User: The target is outer membrane protein assembly factor BamB from Rhodobacterales.

Target sequence: MSGPPDVAPVTVNGLRIDALHWGKDRGLGQNGGYVTATDPASDTELWAQKVYDITYGDKSPQKYDLFITKLTVVDDGAAVQITDQDGRVFHLDPATRAVRMIMAPVPDAPRPNPRKPS

Starting minibinder: SELARRYLAFLRARKRVGIKFSKSATDSLGRAFRRAAGPGGTERDRRRFLAMLRQAELIFLARLRRKLRRRQ

The predicted pose of the binder on its target:
């Protein structure tokens, strides 16, 4: 079934990192591509961080949502590895919130919207 | 029944205060609910639905708090 996948949260440096799927409903302008950090003791969200930009088409905007598919703790807790539906891989530094892409999109990766702009 | 009760409570609360969700979020929740609560629903289906609903509930509460502050 279409829609965002179930993405298990990870814990790093005492923070719970979750995928935020419904960013449009949060006023962030895109569905997918955000993570949140929560203090698990208080269940208080401390921040939300954009991982990547989504460029939407003008005819069917919901067709271009691009969701995070997996979160993994790597580098002995120094980074959170983030994979998306295009097969891109990113590392987030949980202390600085810096994000960098590690792996470019896989050309044959399945997408919820099969229409590509390029 | 517990899935349905929590889901309907969310829908009722959202409508009562006039907080609309996007079509993407609304449709995904509805599909996940029907799969989880319908014949052949699995525990994995239930967990997926509840994870979606929790995120929607947290978004709803954040928006409700903002709406209430604007009235003061």
């Amino acid at each position: 079934m279409s829609g965002p996948p179930d993405v298990a949260p990870v814990t790093v440096n005492g923070l719970r990192i979750d995928a935020l799927h419904w960013g449009k409903d949060r006023g962030l302008g895109q569905n997918g591509g955000y993570v949140t950090a929560t203090d698990p003791a208080s269940d208080t969200e401390l921040w939300a961080q954009k991982v990547y930009d989504i460029t939407y088409g003008d005819k069917s905007p919901q067709k271009y949502d691009l969701f995070i598919t997996k979160l993994t703790v790597v580098d002995d807790g120094a980074a959170v590895q983030i994979t998306d539906q295009d097969g891109r891989v990113f590392h987030l530094d949980p202390a600085t919130r810096a994000v960098r892409m590690i792996m470019a999109p896989v050309p044959d990766a399945p997408r919820p919207n099969p229409r590509k702009p390029s | 029944s517990e899935l349905a009760r929590r889901y309907l409570a969310f829908l009722r609360a959202r409508k009562r205060v006039g907080i609309k969700f996007s079509k993407s979020a609304t449709d995904s929740l509805g599909r996940a609910f029907r799969r989880a609560a319908g014949p052949g629903g699995t525990e994995r289906d239930r967990r997926r639905f509840l994870a979606m609903l929790r995120q929607a509930e947290l978004i709803f509460l954040a928006r409700l708090r903002r709406k209430l502050r604007r009235r003061q």

Advisor: All structures and binding outcomes here come from computational prediction, and none is measured experimentally.

User: What do Ser28Phe and Arg48Tyr do to the binder?

Advisor: Predicted affinity rises sharply, and the pair enters the running best. In the binder's second helix, Ser28 touches only target Trp22, while Phe28 also reaches Gly3 and Pro4. In the third helix, Tyr48 keeps arginine's hydrogen bond to the target's Pro4 backbone and adds packing against Asp6. The rings probably cover these loops better, though this round cannot divide the credit.

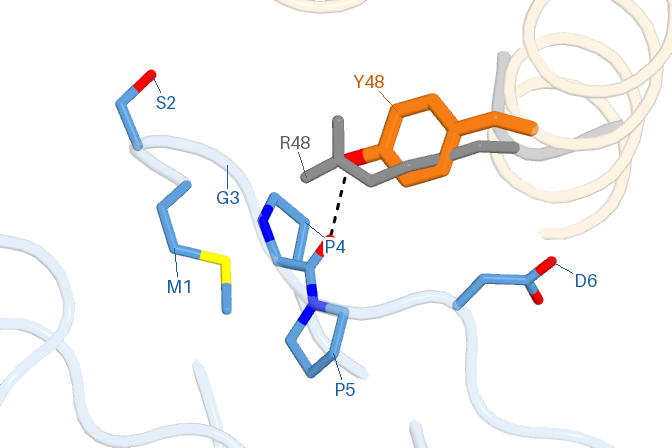
Arg48Tyr beside target Pro4, Pro5 and Asp6, with the old side chain gray, the new one orange and target residues blue. Throughout, dashed lines are the polar contacts of just the one model drawn; the text goes by what most predictions agree on, which may be fewer bonds.

User: What about Ala25Pro, Met52Gln and Gln55Thr?

Advisor: The calculation strongly disfavors them. Binder positions 25 and 52 both leave target Trp22, and Thr55 lacks glutamine's hydrogen bonds to the backbone of target Ala19, His21 and Trp22. The binder docks differently, with Gln52 at target Asn13 and Thr55 at Leu15.

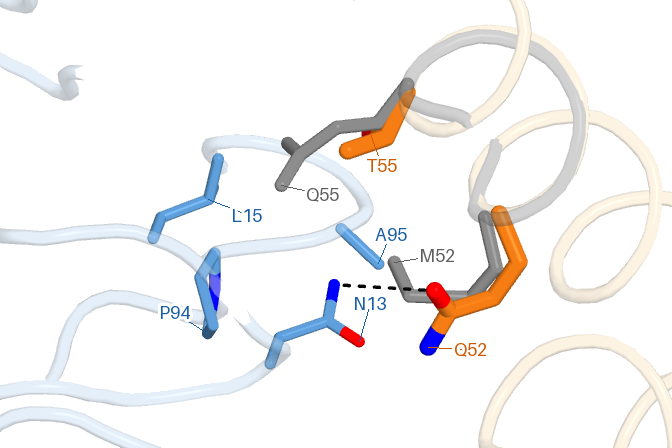
Gln55Thr and Met52Gln near target Asn13, Leu15 and Ala95, with the old binder laid onto the new pose.

User: And Met52Ala alone?

Advisor: It is predicted to be highly deleterious, leaving no reliable pose. Met52, in the third helix, rests against target Trp22, and alanine is presumably too short to fill that space.

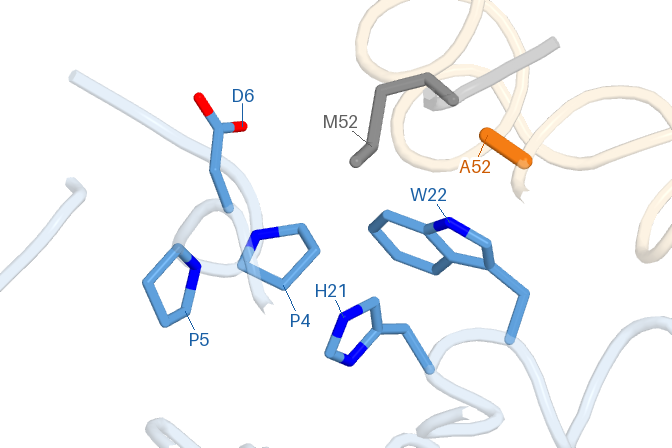
Met52Ala near target Pro4, Asp6 and Trp22.

User: How do Phe21Leu, Ala51Arg and Arg65Tyr fare?

Advisor: The modelled interface deteriorates markedly. Arg51 gains a salt bridge with target Asp6, but Leu21, in a binder loop, only grazes Asp25, where phenylalanine packed. Tyr65 loses arginine's faint contacts, and binder Gln55 drops its bond to the target's Trp22 backbone. A new salt bridge is no guarantee of a net gain.

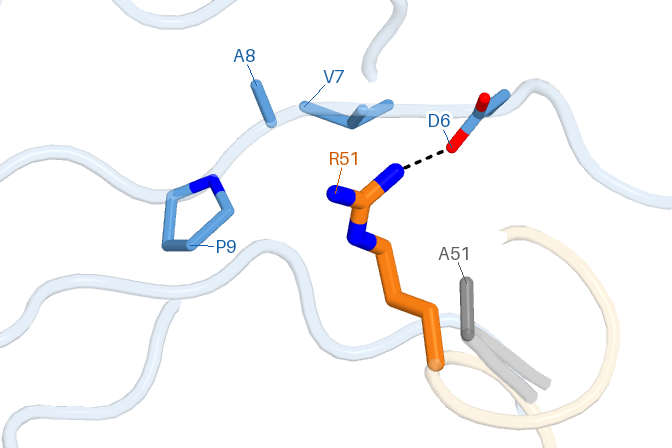
Ala51Arg beside target Asp6, Val7 and Ala8.

User: What happens with Leu58Arg?

Advisor: It is expected to enhance affinity and joins the running best. Leu58, in the third helix, only brushes target Arg16, Asp18 and Asp43, whereas arginine hydrogen-bonds to Thr38. A polar side chain seems to suit this polar patch, even though it sits near the like charge of target Arg16 and binder Arg54 loses its salt bridge to Asp43.

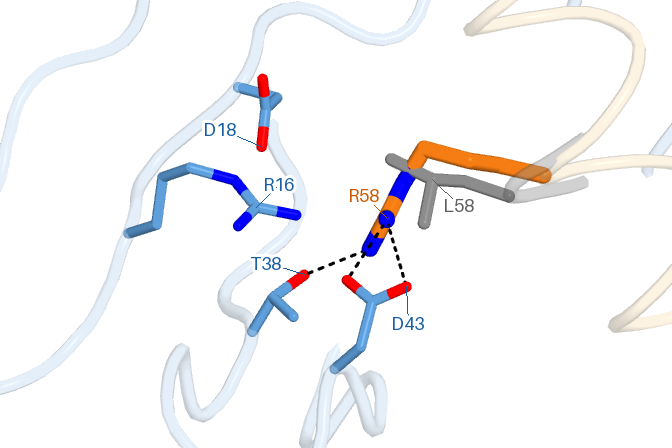
Leu58Arg among target Arg16, Asp18, Thr38 and Asp43.

User: What of Gln55Glu with Ile59Met?

Advisor: Predicted affinity falls steeply. Glu55 retains backbone bonds to target His21 and Trp22 but loses Ala19, perhaps because a carboxylate cannot donate a hydrogen bond as an amide can. One turn along the helix, Met59 gives up isoleucine's contact with target Leu20. Binder Phe28 also leaves target Trp22, and binder Arg63 releases the Asp25 backbone.

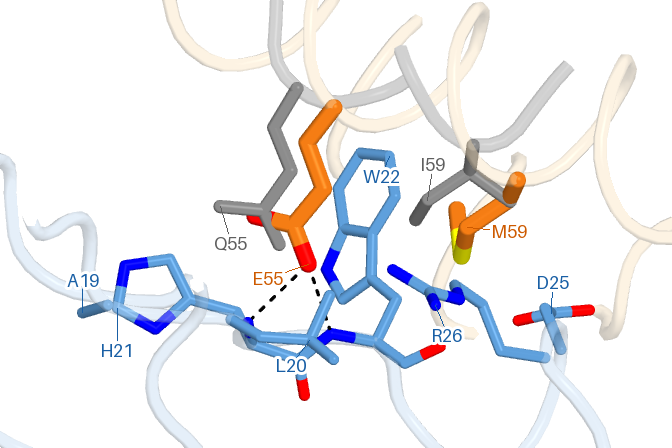
Gln55Glu and Ile59Met against target Ala19, Leu20, His21, Trp22 and Asp25.

User: And Gln55Thr with Arg58Leu?

Advisor: The calculation disfavors this pair. Gln55's backbone bonds and Arg58's bond to target Thr38 vanish as the binder takes another pose, with both new residues against target Leu15. Threonine may be too short to replace glutamine, but the round also undoes a helpful replacement.

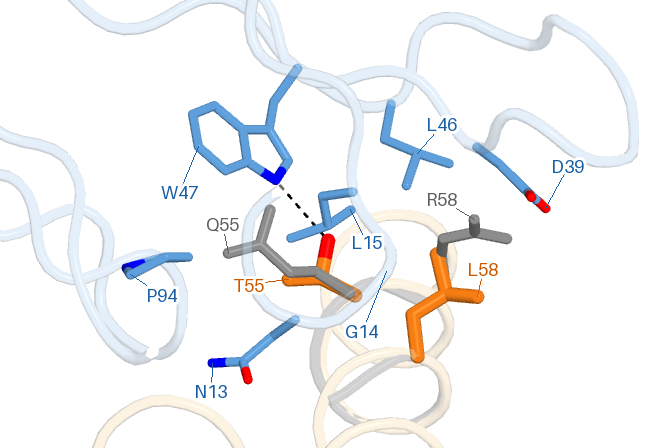
Gln55Thr and Arg58Leu near target Leu15, Asp39 and Trp47, with the old binder laid onto the new pose.

User: What do Phe21Arg and Arg63Val do?

Advisor: They are expected to reduce affinity greatly. Binder Phe21 packs against target Asp25, and Arg63 hydrogen-bonds to that residue's backbone. Neither new side chain keeps a stable contact, and the pose changes, plausibly because two holds on Asp25 go at once.

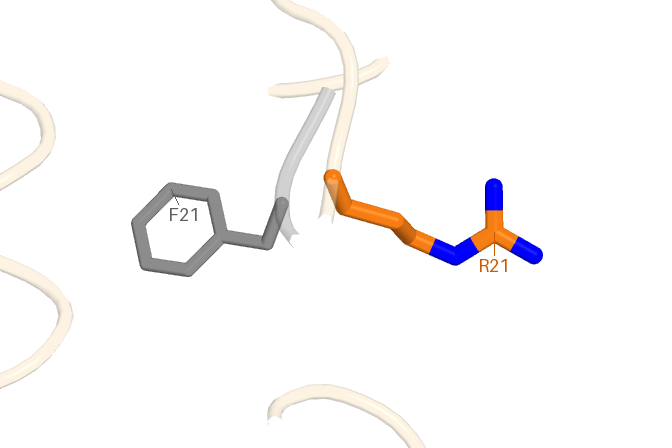
Phe21Arg, with the old binder laid onto the new pose and no target residue close enough to draw.

User: How about Arg54Glu and Arg58Thr?

Advisor: The modelled interface deteriorates. Binder position 54 has no lasting contact either way, while Thr58 loses arginine's bond to target Thr38 and the pose shifts. Shorter reach could be responsible, as could added negative charge near an acidic patch.

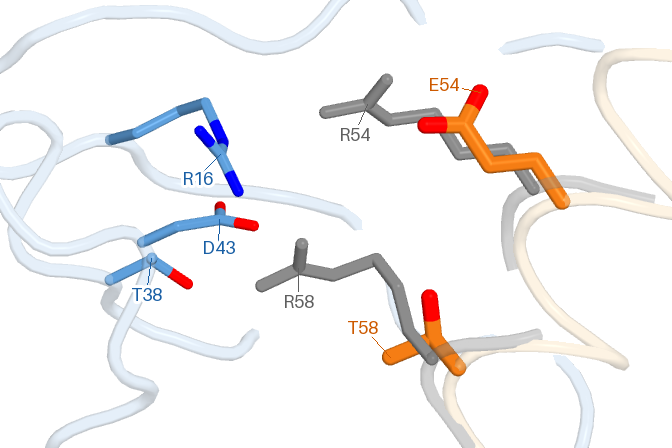
Arg58Thr and Arg54Glu near target Arg16, Thr38 and Asp43.

User: What does Phe21Leu do by itself?

Advisor: Predicted affinity drops heavily. Leucine still packs against target Asp25, yet binder Gln55 and Arg63 lose their bonds to the backbone of target Trp22 and Asp25, respectively. The phenyl ring may help seat the neighboring parts of the binder.

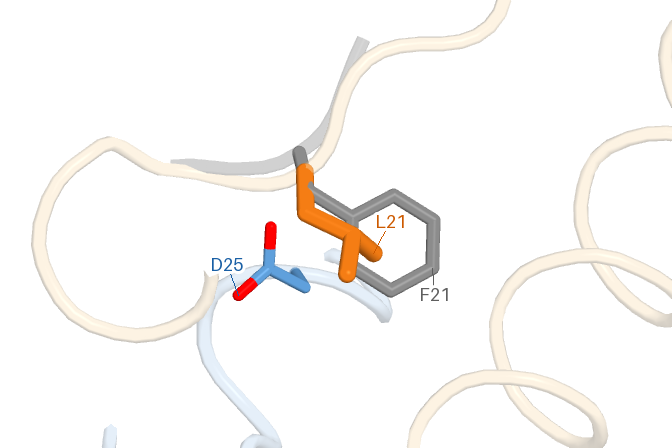
Phe21Leu beside target Asp25.

User: And Gln55Arg?

Advisor: This replacement is predicted to be deleterious. Arginine abandons the target's Ala19 to Trp22 stretch and, in a different pose, bonds to the Asn13 backbone and lies against Leu15. It can donate hydrogen bonds, but apparently cannot match the fit of glutamine's amide, which also accepts them.

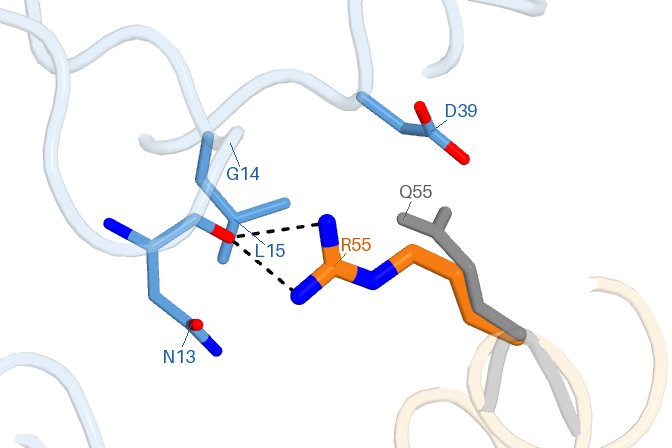
Gln55Arg near target Asn13 and Leu15, with the old binder laid onto the new pose.

User: What follows from Ser24Lys, Arg31Ala and Arg66Ala?

Advisor: The modelled interface improves, and all three pass into the running best. In the second helix, Ser24 touches target Gln62, whereas Lys24 lies against Trp22 and forms a salt bridge with Asp65. The two arginines had little or no contact to lose. Binder Met52 slips off target Trp22. Lysine's long, positively charged chain is a plausible source of the gain, though it is not tested alone.

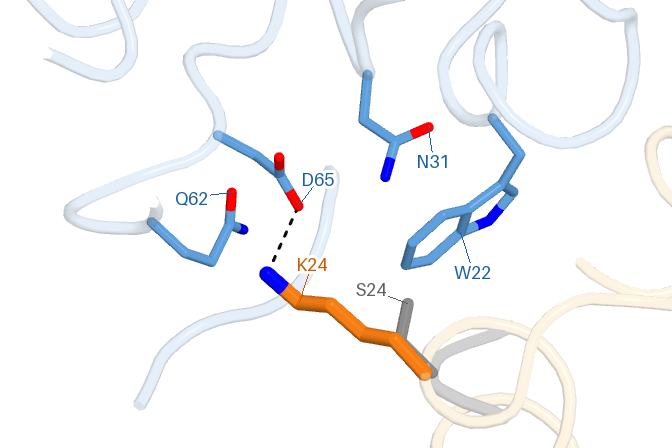
Ser24Lys among target Trp22, Gln62 and Asp65.

User: What about Phe21Tyr, Phe28Leu and Tyr48His?

Advisor: The calculation heavily disfavors the set and finds no dependable pose. The original rings contact target Asp25, Trp22 and the Gly3 to Asp6 loop. With all three altered, no single one can be blamed.

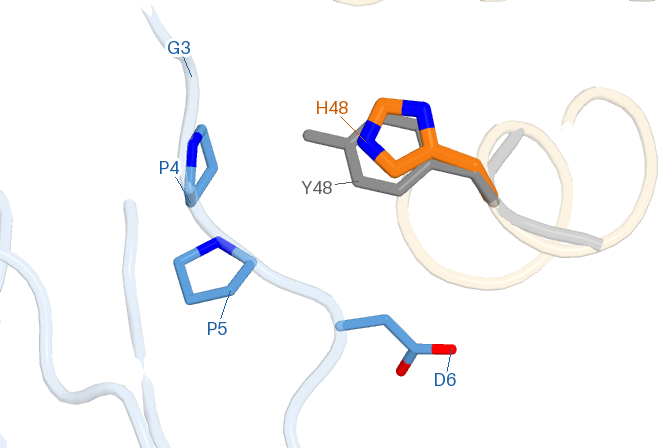
Tyr48His near target Pro4, Pro5 and Asp6, with the variant laid onto the earlier design's pose.

User: And Phe28Ser?

Advisor: Restoring the starting serine is predicted to be severely deleterious, and no convincing pose remains. This isolates binder Phe28 as important in the running best, probably because its ring spans target Gly3, Pro4 and Trp22 as a small polar group cannot.

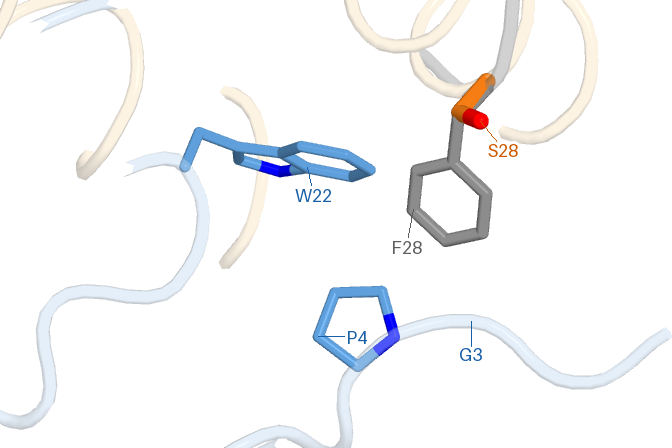
Phe28Ser near target Gly3, Pro4 and Trp22, with the variant laid onto the earlier design's pose.

User: How does Ser22Pro fare?

Advisor: Predicted affinity falls. Ser22, in the binder's loop, hydrogen-bonds to target Asp25 through both backbone and side chain. Proline has neither a backbone NH nor a hydroxyl, and its packing against target Lys24 and Asp25 seems a poor substitute.

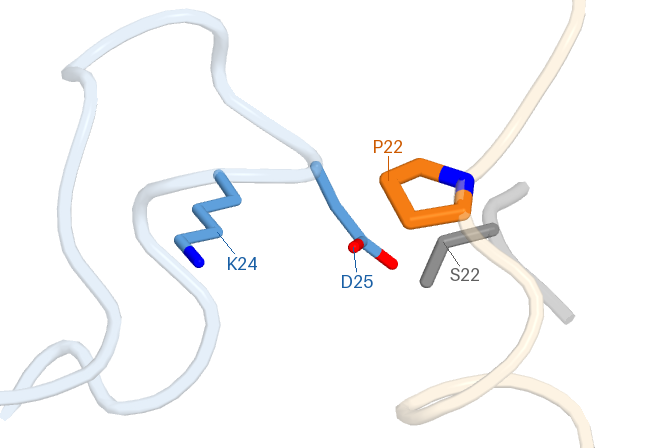
Ser22Pro beside target Lys24 and Asp25.

User: What do Arg54Glu and Gln55His do?

Advisor: A large reduction in affinity is expected, with no trustworthy pose. Binder Arg54 has no stable contact, so suspicion falls on Gln55, whose backbone bonds a rigid imidazole may not reproduce. The charge reversal could also contribute.

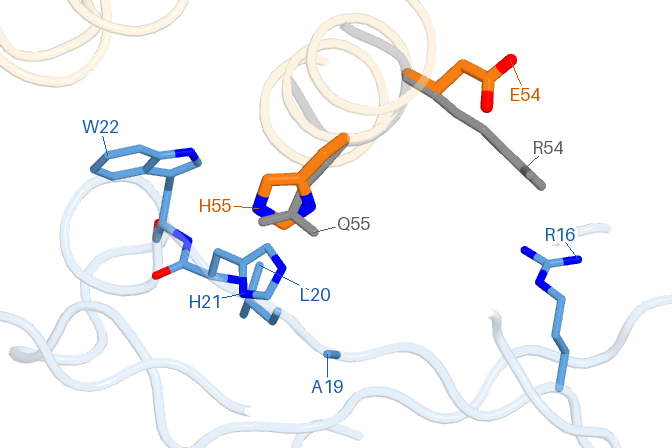
Gln55His and Arg54Glu near target Arg16, Ala19, His21 and Trp22, with the variant laid onto the earlier design's pose.

User: And Arg58His?

Advisor: It is predicted to be neutral, so the running best keeps arginine. By now Arg58 forms a salt bridge with target Asp43 while staying near Arg16, and histidine only skims Asp43. Losing an attraction and a repulsion together may roughly cancel.

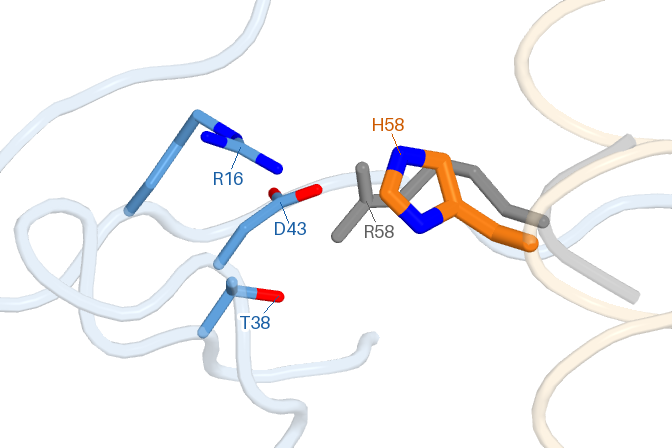
Arg58His near target Arg16, Thr38 and Asp43.

User: Which design is best overall?

Advisor: The one carrying Ser24Lys, Phe at 28, Ala at 31, Tyr at 48, Arg at 58 and Ala at 66. It has a confidently modelled interface and is strongly favored over the start.

Final sequence: SELARRYLAFLRARKRVGIKFSKKATDFLGAAFRRAAGPGGTERDRRYFLAMLRQAERIFLARLRAKLRRRQ

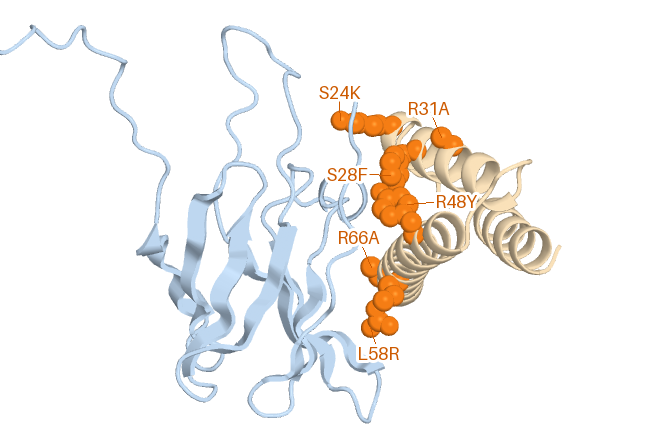
The final complex, with the target pale blue, the binder pale orange and side chains that differ from the start as orange spheres.

User: What does this target want from a binder?

Advisor: The predictions favor glutamine at binder position 55, bonded to the backbone of target Ala19, His21 and Trp22, and phenylalanine at 28, bridging Gly3, Pro4 and Trp22. At target Asp25 they favor the binder's Phe21 ring and Ser22 hydrogen bonds. Position 52 does much better with methionine than alanine, and ends up against target Asp6.

Binder Tyr48 along the target's Pro4 loop, Lys24 at Asp65, Ile59 over Leu20 and Trp22, and Arg63 at the Asp25 backbone also belong to the favored interface, though none is tested alone. At binder position 58, polar arginine or histidine serves about equally.

The calculations argue against replacing binder Gln55, shrinking Phe21, Phe28 or Met52, and putting proline at 22.